Client: How can a helical minibinder cover a sheet where leucines and aromatic rings lie among lysines and hydroxyl groups? Burying the oily parts is favorable, but polar groups need partners when they lose water.

The target is RAD52 motif-containing protein 1 from Percomorphaceae, possibly a single domain: MEAEVVDFRVPVESNKTVLVWDIPPTHGEAHIHAQLHAVFSSFGPVYLLKVSPNAPLHPPGFYALIKFFSAAHAAAAQRITDGRPLLDDSPLKTQ

The starting binder is: MSEEERERERREKIRILLMLALQISKRVDEVAMNAEELDGEARERELEEIQDLIGIFMRLARSV

This is the structural model for those sequences.
Amino acid sequence: MEAEVVDFRVPVESNKTVLVWDIPPTHGEAHIHAQLHAVFSSFGPVYLLKVSPNAPLHPPGFYALIKFFSAAHAAAAQRITDGRPLLDDSPLKTQ
Amino acid sequence: MSEEERERERREKIRILLMLALQISKRVDEVAMNAEELDGEARERELEEIQDLIGIFMRLARSV
């Protein structure tokens, strides 16, 4: 029996993920998501972009995980975006 | 790189490591507390996100 499977393997390697951290709470999650998606899509196909609020013991704000299908695209994105004011006047912080 | 710049970068890495530790702990607790409510696909996605956070944590910790 042959079955159609939604079988896109999730890229699991952490070197395919860029962390954006210390995002100020000046805008809501949806706005942050749209801005980050626009910026990071220029480096290559994005598998997943998730914006999350900081844990309760941390100062208010957000972080985001951006997972690419390619480790090379993730590395380029992290290198190019870190320290640049790509969303607002504050430097973007990436890892 | 000056000693002052190196120390500033180290302090920032410690801040990132602490943020990641808190987030990992929160996410692990959520998976454990909601085990019966998560379906297999949702549970796997949560575990993969935790794995990502741990991977980034370990990469930074090794560079301190």

Consultant: Every structure and binding outcome here is computed rather than measured. Each design is built on and compared with the current lead, initially your starting binder.

Client: Is the effect of Q23->M/R27->W/E48->D/E49->A on affinity positive, negative, or null?

Consultant: Strongly negative, by prediction, with no reliable bound arrangement. In the current lead, binder Q23 and R27 hydrogen-bond to target Y63, and respectively to the target's A55 backbone and S52, while binder E49 pairs with target K50. Removing these polar partners together probably costs too much.

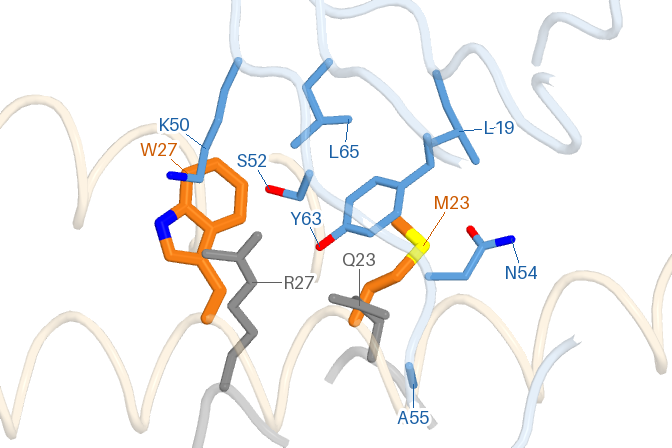
Q23->M/R27->W near target K50, S52, A55 and Y63, with old side chains gray, new ones orange and target residues blue. Here and below, any dashes link polar atoms that lie close in one sampled model; a bond that most other predictions lack is treated as absent in the text.

Client: What's the predicted effect of R15->E/E48->G on binding?

Consultant: Neutral. Binder E15 gains contact with target W21, while position 48 has no lasting contact either way. The current lead stays.

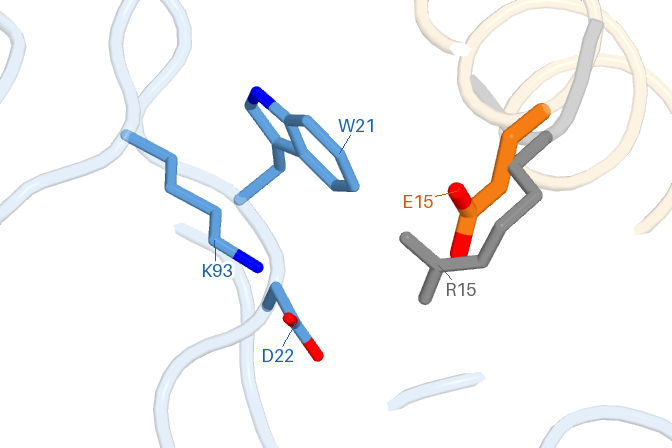
R15->E near target W21, D22 and K93.

Client: Would Q23->R/L53->A hurt the binder's grip?

Consultant: Yes, predicted binding weakens greatly, and no dependable pose emerges. Arginine may not fit glutamine's place by target A55 and Y63, and alanine lacks the bulk that binder L53 rests against target L65.

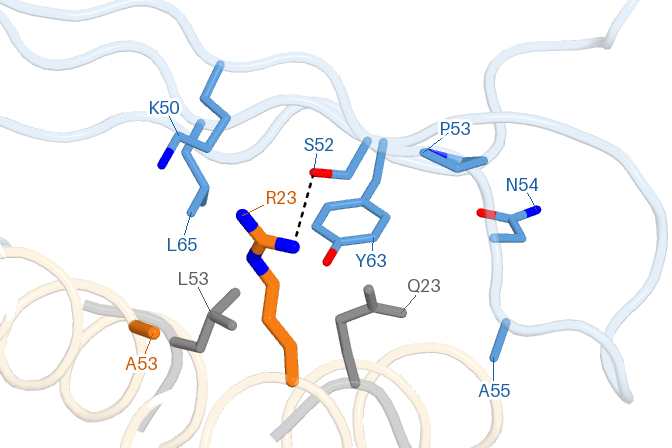
Q23->R/L53->A near target A55, Y63 and L65.

Client: Up, down, or flat: binding after Q23->D/K26->Y?

Consultant: Flat, as modelled, so neither is kept. Binder D23 still hydrogen-bonds to target Y63 but loses the A55 backbone. Binder Y26 covers target A55 and P56, as lysine does.

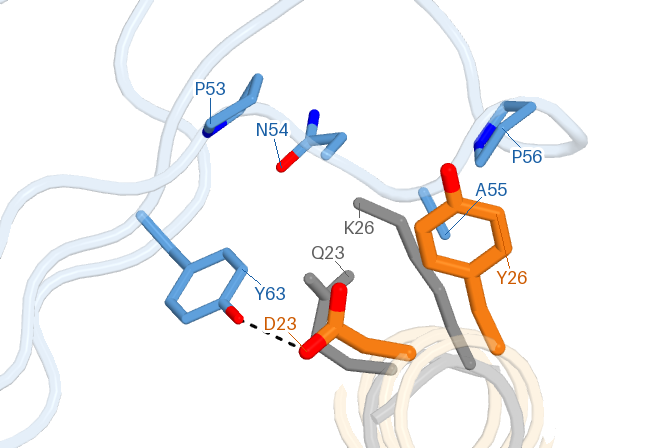
Q23->D/K26->Y near target A55, P56 and Y63.

Client: Tell me if K26->R/E46->D/D52->L/L53->A compromises binding.

Consultant: Yes, predicted binding is compromised. Binder positions 46 and 52 lose their salt bridges to target K50 and K67, and A53 hardly reaches target L65. New hydrogen bonds elsewhere apparently cannot compensate.

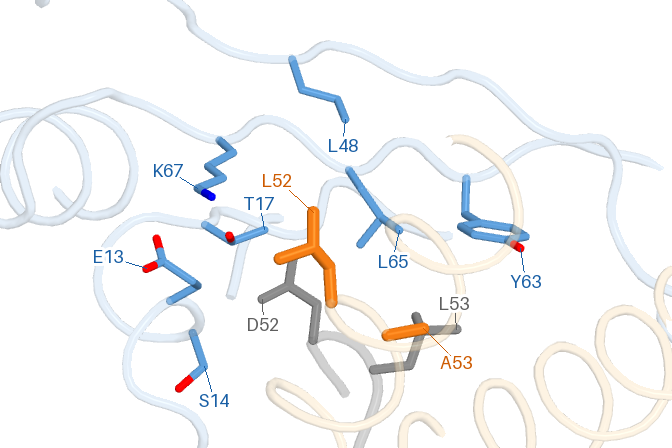
D52->L/L53->A near target T17, L48, L65 and K67.

Client: Is the effect of M19->F/R45->E positive, negative, or null?

Consultant: Positive for predicted affinity, and this becomes the current lead. Binder M19 lies against target L19 and H58, whereas F19 meets target W21, H58 and Y63. A rigid ring nestling among other rings plausibly explains the gain, since position 45 makes no lasting contact, though the replacements are not separated. Binder Q23 loses its hydrogen bond to target Y63, and binder E49 gains one.

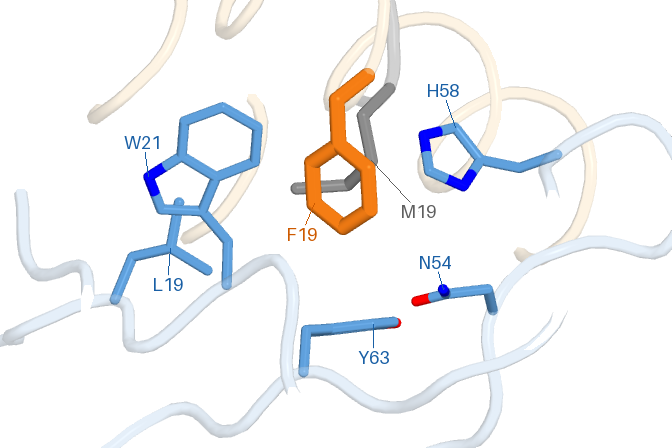
M19->F near target L19, W21, H58 and Y63.

Client: What does I16->V/E46->W/L53->V/L60->N do to predicted binding?

Consultant: Negative. Binder W46 gives up the salt bridge to target K50, and N60 swaps packing on target Q95 for a hydrogen bond. Both valines retain their predecessors' partners, though perhaps less snugly.

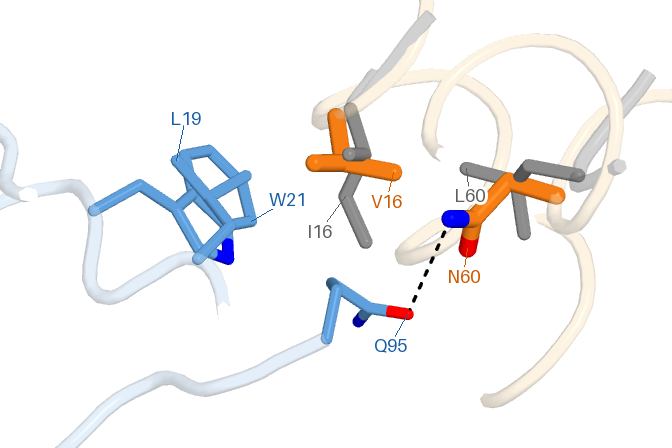
I16->V/L60->N near target L19, W21 and Q95.

Client: Would Q23->H/L60->M hurt the grip?

Consultant: Yes, it is expected to weaken. Binder H23 keeps the bond to the target's A55 backbone and touches more of that loop, while M60 stays on target Q95. Elsewhere, contacts with target K50, T17 and S14 are lost, so accommodating the ring may disturb the other helix.

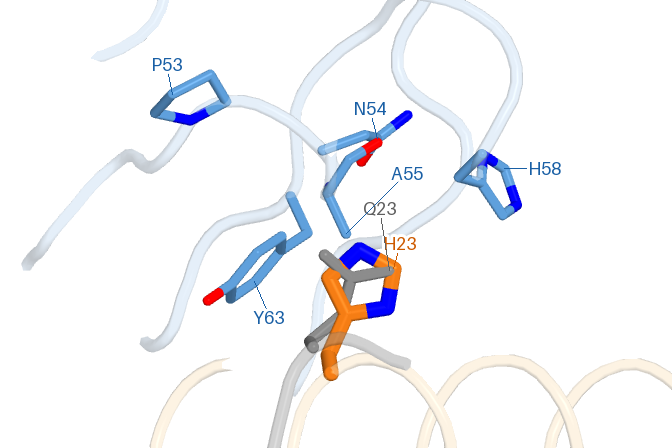
Q23->H near target N54, A55, H58 and Y63.

Client: Up, down, or flat after E49->Y/R59->K?

Consultant: Predicted binding is flat, and the current lead stands. Binder Y49 trades the salt bridge for packing across target K50, Y63 and L65, with hydrogen bonds to the target's K50 backbone and S52. Binder K59 loses arginine's bonds to target S14, so gains and losses may cancel.

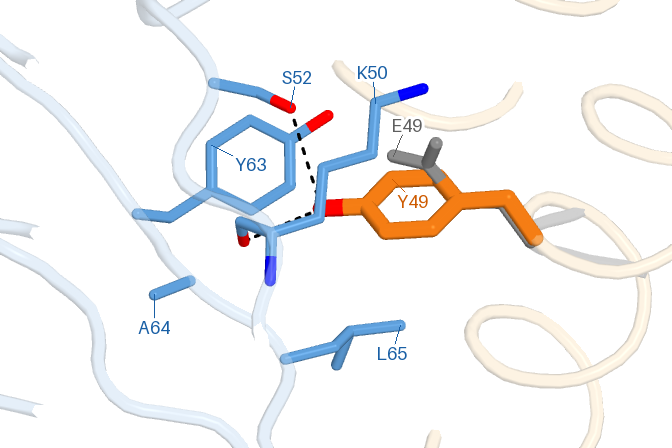
E49->Y near target K50, S52, Y63 and L65.

Client: Tell me if E12->N/Q23->W/E49->Y/L60->H compromises binding.

Consultant: Yes, severely: the prediction finds no trustworthy placement. Binder Y49 is tolerated in the previous design, which shifts suspicion to the others. Tryptophan may be too large for glutamine's spot between target A55 and Y63.

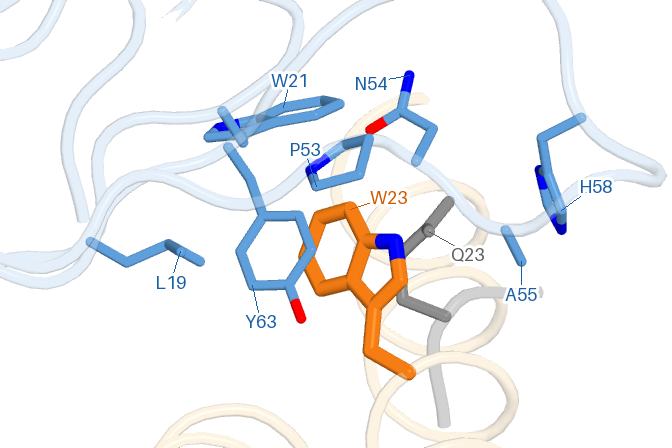
Q23->W near target N54, A55, H58 and Y63.

Client: Is L53->F/I56->H positive, negative, or null for affinity?

Consultant: Very negative in the model. Binder F53 touches target Y63 as well as L65, and H56 replaces packing on target T17 with a backbone hydrogen bond, while binder D52 loses its bond there. Those contacts hardly explain so large a drop; crowding is one possibility.

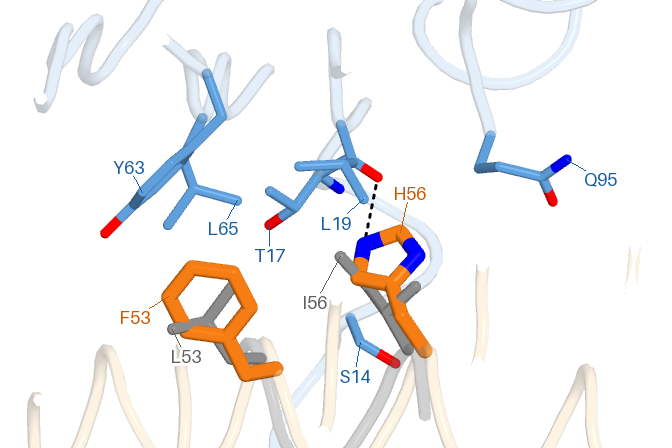
L53->F/I56->H near target T17, Y63 and L65.

Client: What's the effect of F19->S/D52->G/L53->N/G55->F, briefly?

Consultant: Sharply negative for predicted binding, with no convincing complex. The binder gives up its ring against target W21, its acid beside target K67 and its leucine on target L65. Any of these losses could matter.

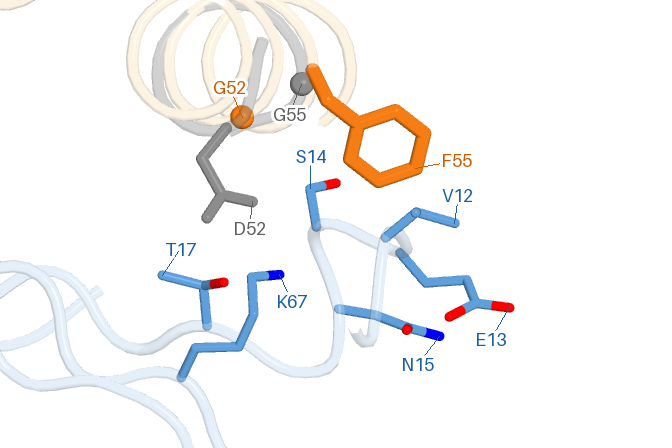
D52->G/G55->F, laid onto the earlier pose, near target S14, T17 and K67.

Client: Would L20->I/E49->D/G55->P/L60->Q hurt the grip?

Consultant: Yes, modelled binding is far weaker. The shorter binder D49 still pairs with target K50 but no longer reaches target Y63 or L65. Hydrogen bonds to target S52 and T17 also go. Proline lacks a backbone amide hydrogen and may distort the second helix.

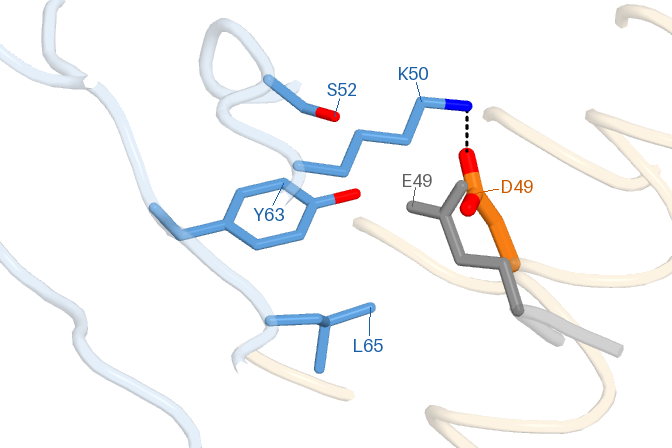
E49->D near target K50, Y63 and L65.

Client: Up, down, or flat: binding after E12->L/R15->S/L20->F/L22->I?

Consultant: Down, by prediction, and the binder sits differently. Its L12 meets target W21 and D22, position 20 moves from target L19 to L65, and position 22 leaves target H58. With the pose changed, blame is hard to assign.

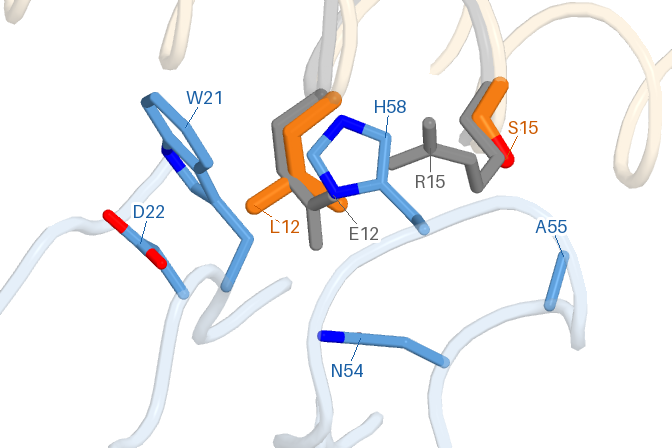
E12->L/R15->S near target W21, D22 and H58, with the old binder laid onto the new pose.

Client: Tell me if K26->I/R27->Y compromises binding.

Consultant: Yes, the computed loss is large. Binder I26 holds target A55 but loses P56, and Y27 bonds to target Y63 but not S52. Removing arginine's charge from beside target K50 might seem helpful, but its reach and multiple hydrogen-bond donors may matter more.

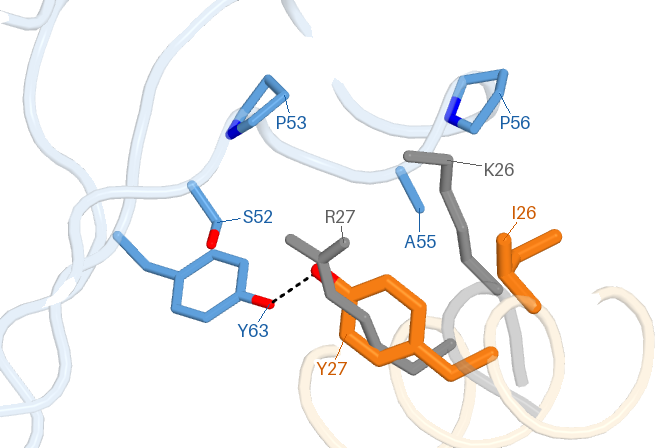
K26->I/R27->Y near target S52, A55, P56 and Y63.

Client: Is the effect of K13->A/E49->F positive, negative, or null?

Consultant: Positive for predicted affinity, making this the current lead. Binder F49 gives up the salt bridge and its hydrogen bond to target Y63, but lies across target K50, Y63 and L65, and binder L53 now reaches that tyrosine too. Lysine's hydrocarbon stem can support a ring. Binder A13 makes no lasting contact but may stabilize its helix, so the credit could be shared.

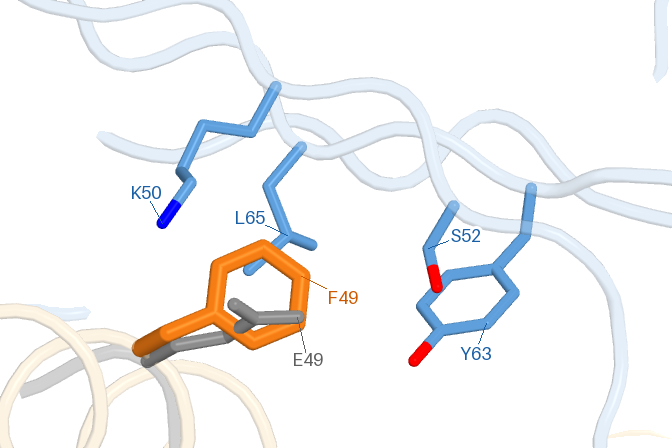
E49->F near target K50, Y63 and L65.

Client: In a word or two, what's the predicted effect of F19->L/E44->R/F49->Q/D52->E on binding?

Consultant: Strongly negative. Binder L19 loses target N54 and Y63, and Q49 loses target Y63 and L65. Binder E52 keeps the salt bridge and adds a hydrogen bond to target T17, apparently a poor exchange for both rings.

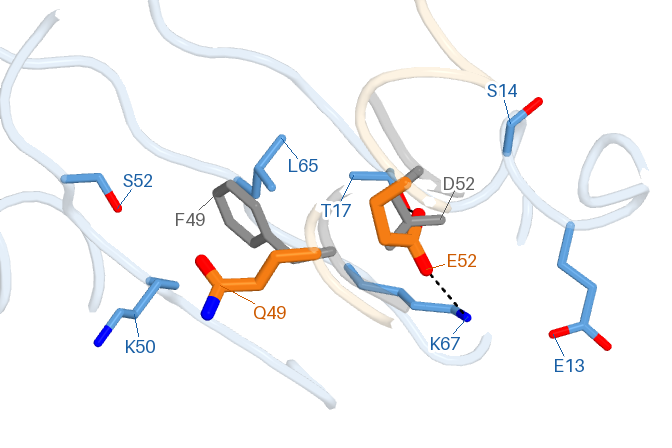
F49->Q/D52->E near target T17, K50, L65 and K67.

Client: Would I16->A/A21->S/L22->V/K26->Y hurt the grip?

Consultant: No, it is predicted to improve, and this becomes the current lead. Binder A16 still touches target W21 and Q95, Y26 covers target A55 and P56, V22 only grazes that loop, and S21 has no lasting contact. Binder R15 now rests on target W21, and R59 bonds to the target's T17 backbone. Smaller side chains may let the helices settle better, since Y26 brings no net gain when paired with D23, but no replacement is isolated.

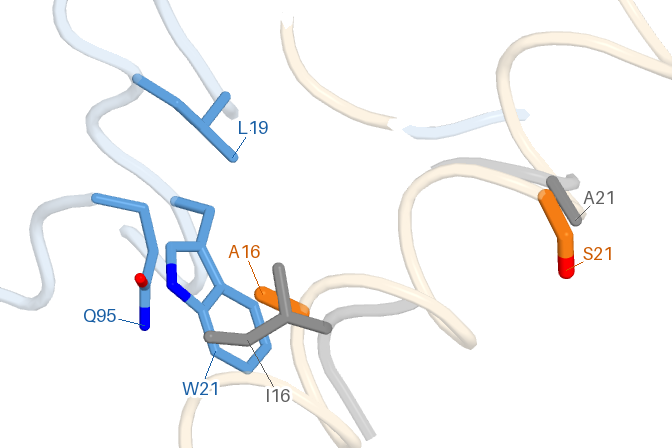
I16->A/A21->S near target L19, W21 and Q95.

Client: Up, down, or flat: binding after F19->L/L60->W?

Consultant: Far down, as modelled. Binder L19 keeps only target H58, losing W21, N54 and Y63. Binder W60 adds contacts with target L19 and W21, but either fails to compensate or is itself too bulky.

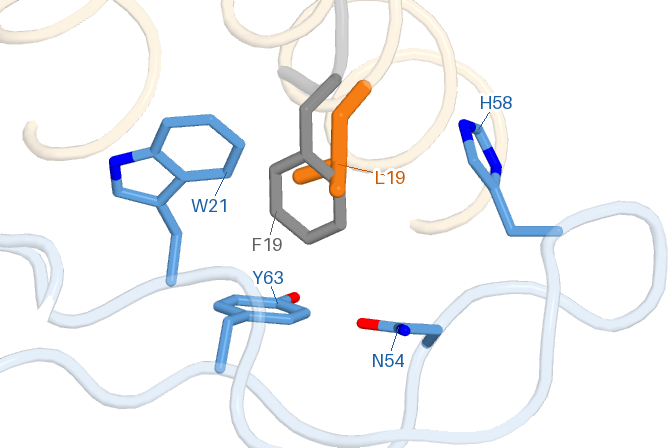
F19->L near target W21, N54, H58 and Y63.

Client: Which design comes out best overall?

Consultant: The one carrying K13->A/I16->A/M19->F/A21->S/L22->V/K26->Y/R45->E/E49->F. It is predicted to bind far better than the start, with a confidently modelled interface.

Its sequence is: MSEEERERERREAIRALLFLSVQISYRVDEVAMNAEELDGEAREEELEFIQDLIGIFMRLARSV

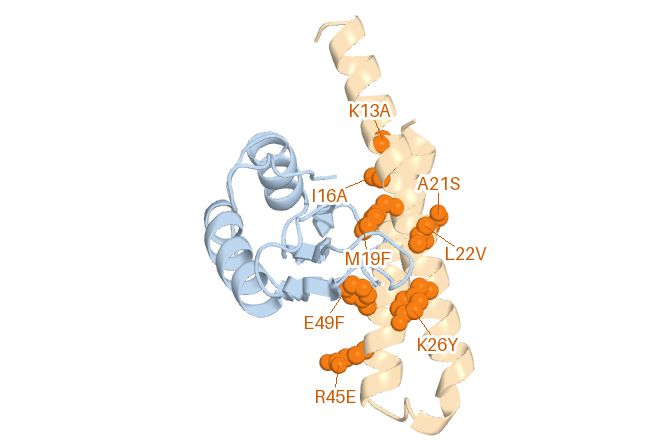
The final complex, with the target pale blue, the binder pale orange and side chains that differ from the start as orange spheres.

Client: So what does this target want from a binder?

Consultant: The predictions favor aromatic packing around target Y63. Binder F19 joins it to the target's W21 and H58, and binder F49 spans it along with target K50 and L65. Beside these, they favor medium aliphatic side chains: binder L20 on target L19, L53 on target Y63 and L65, I56 on target T17 and L19, and L60 on target Q95. Alanine suffices at binder position 16, and tyrosine at 26 suits the target's A55 and P56.

For polar contacts, they favor binder Q23 bonding to the target's A55 backbone, R27 bridging target S52 and Y63, D52 pairing with target K67, and R59 reaching the target backbone at S14, T17 and Q95.

They argue against leucine or serine at binder position 19, bulkier residues at 23, aromatic rings at 27, proline in the second helix, and replacing L53 or L60. These warnings are inferences, because each comes from designs with several replacements at once.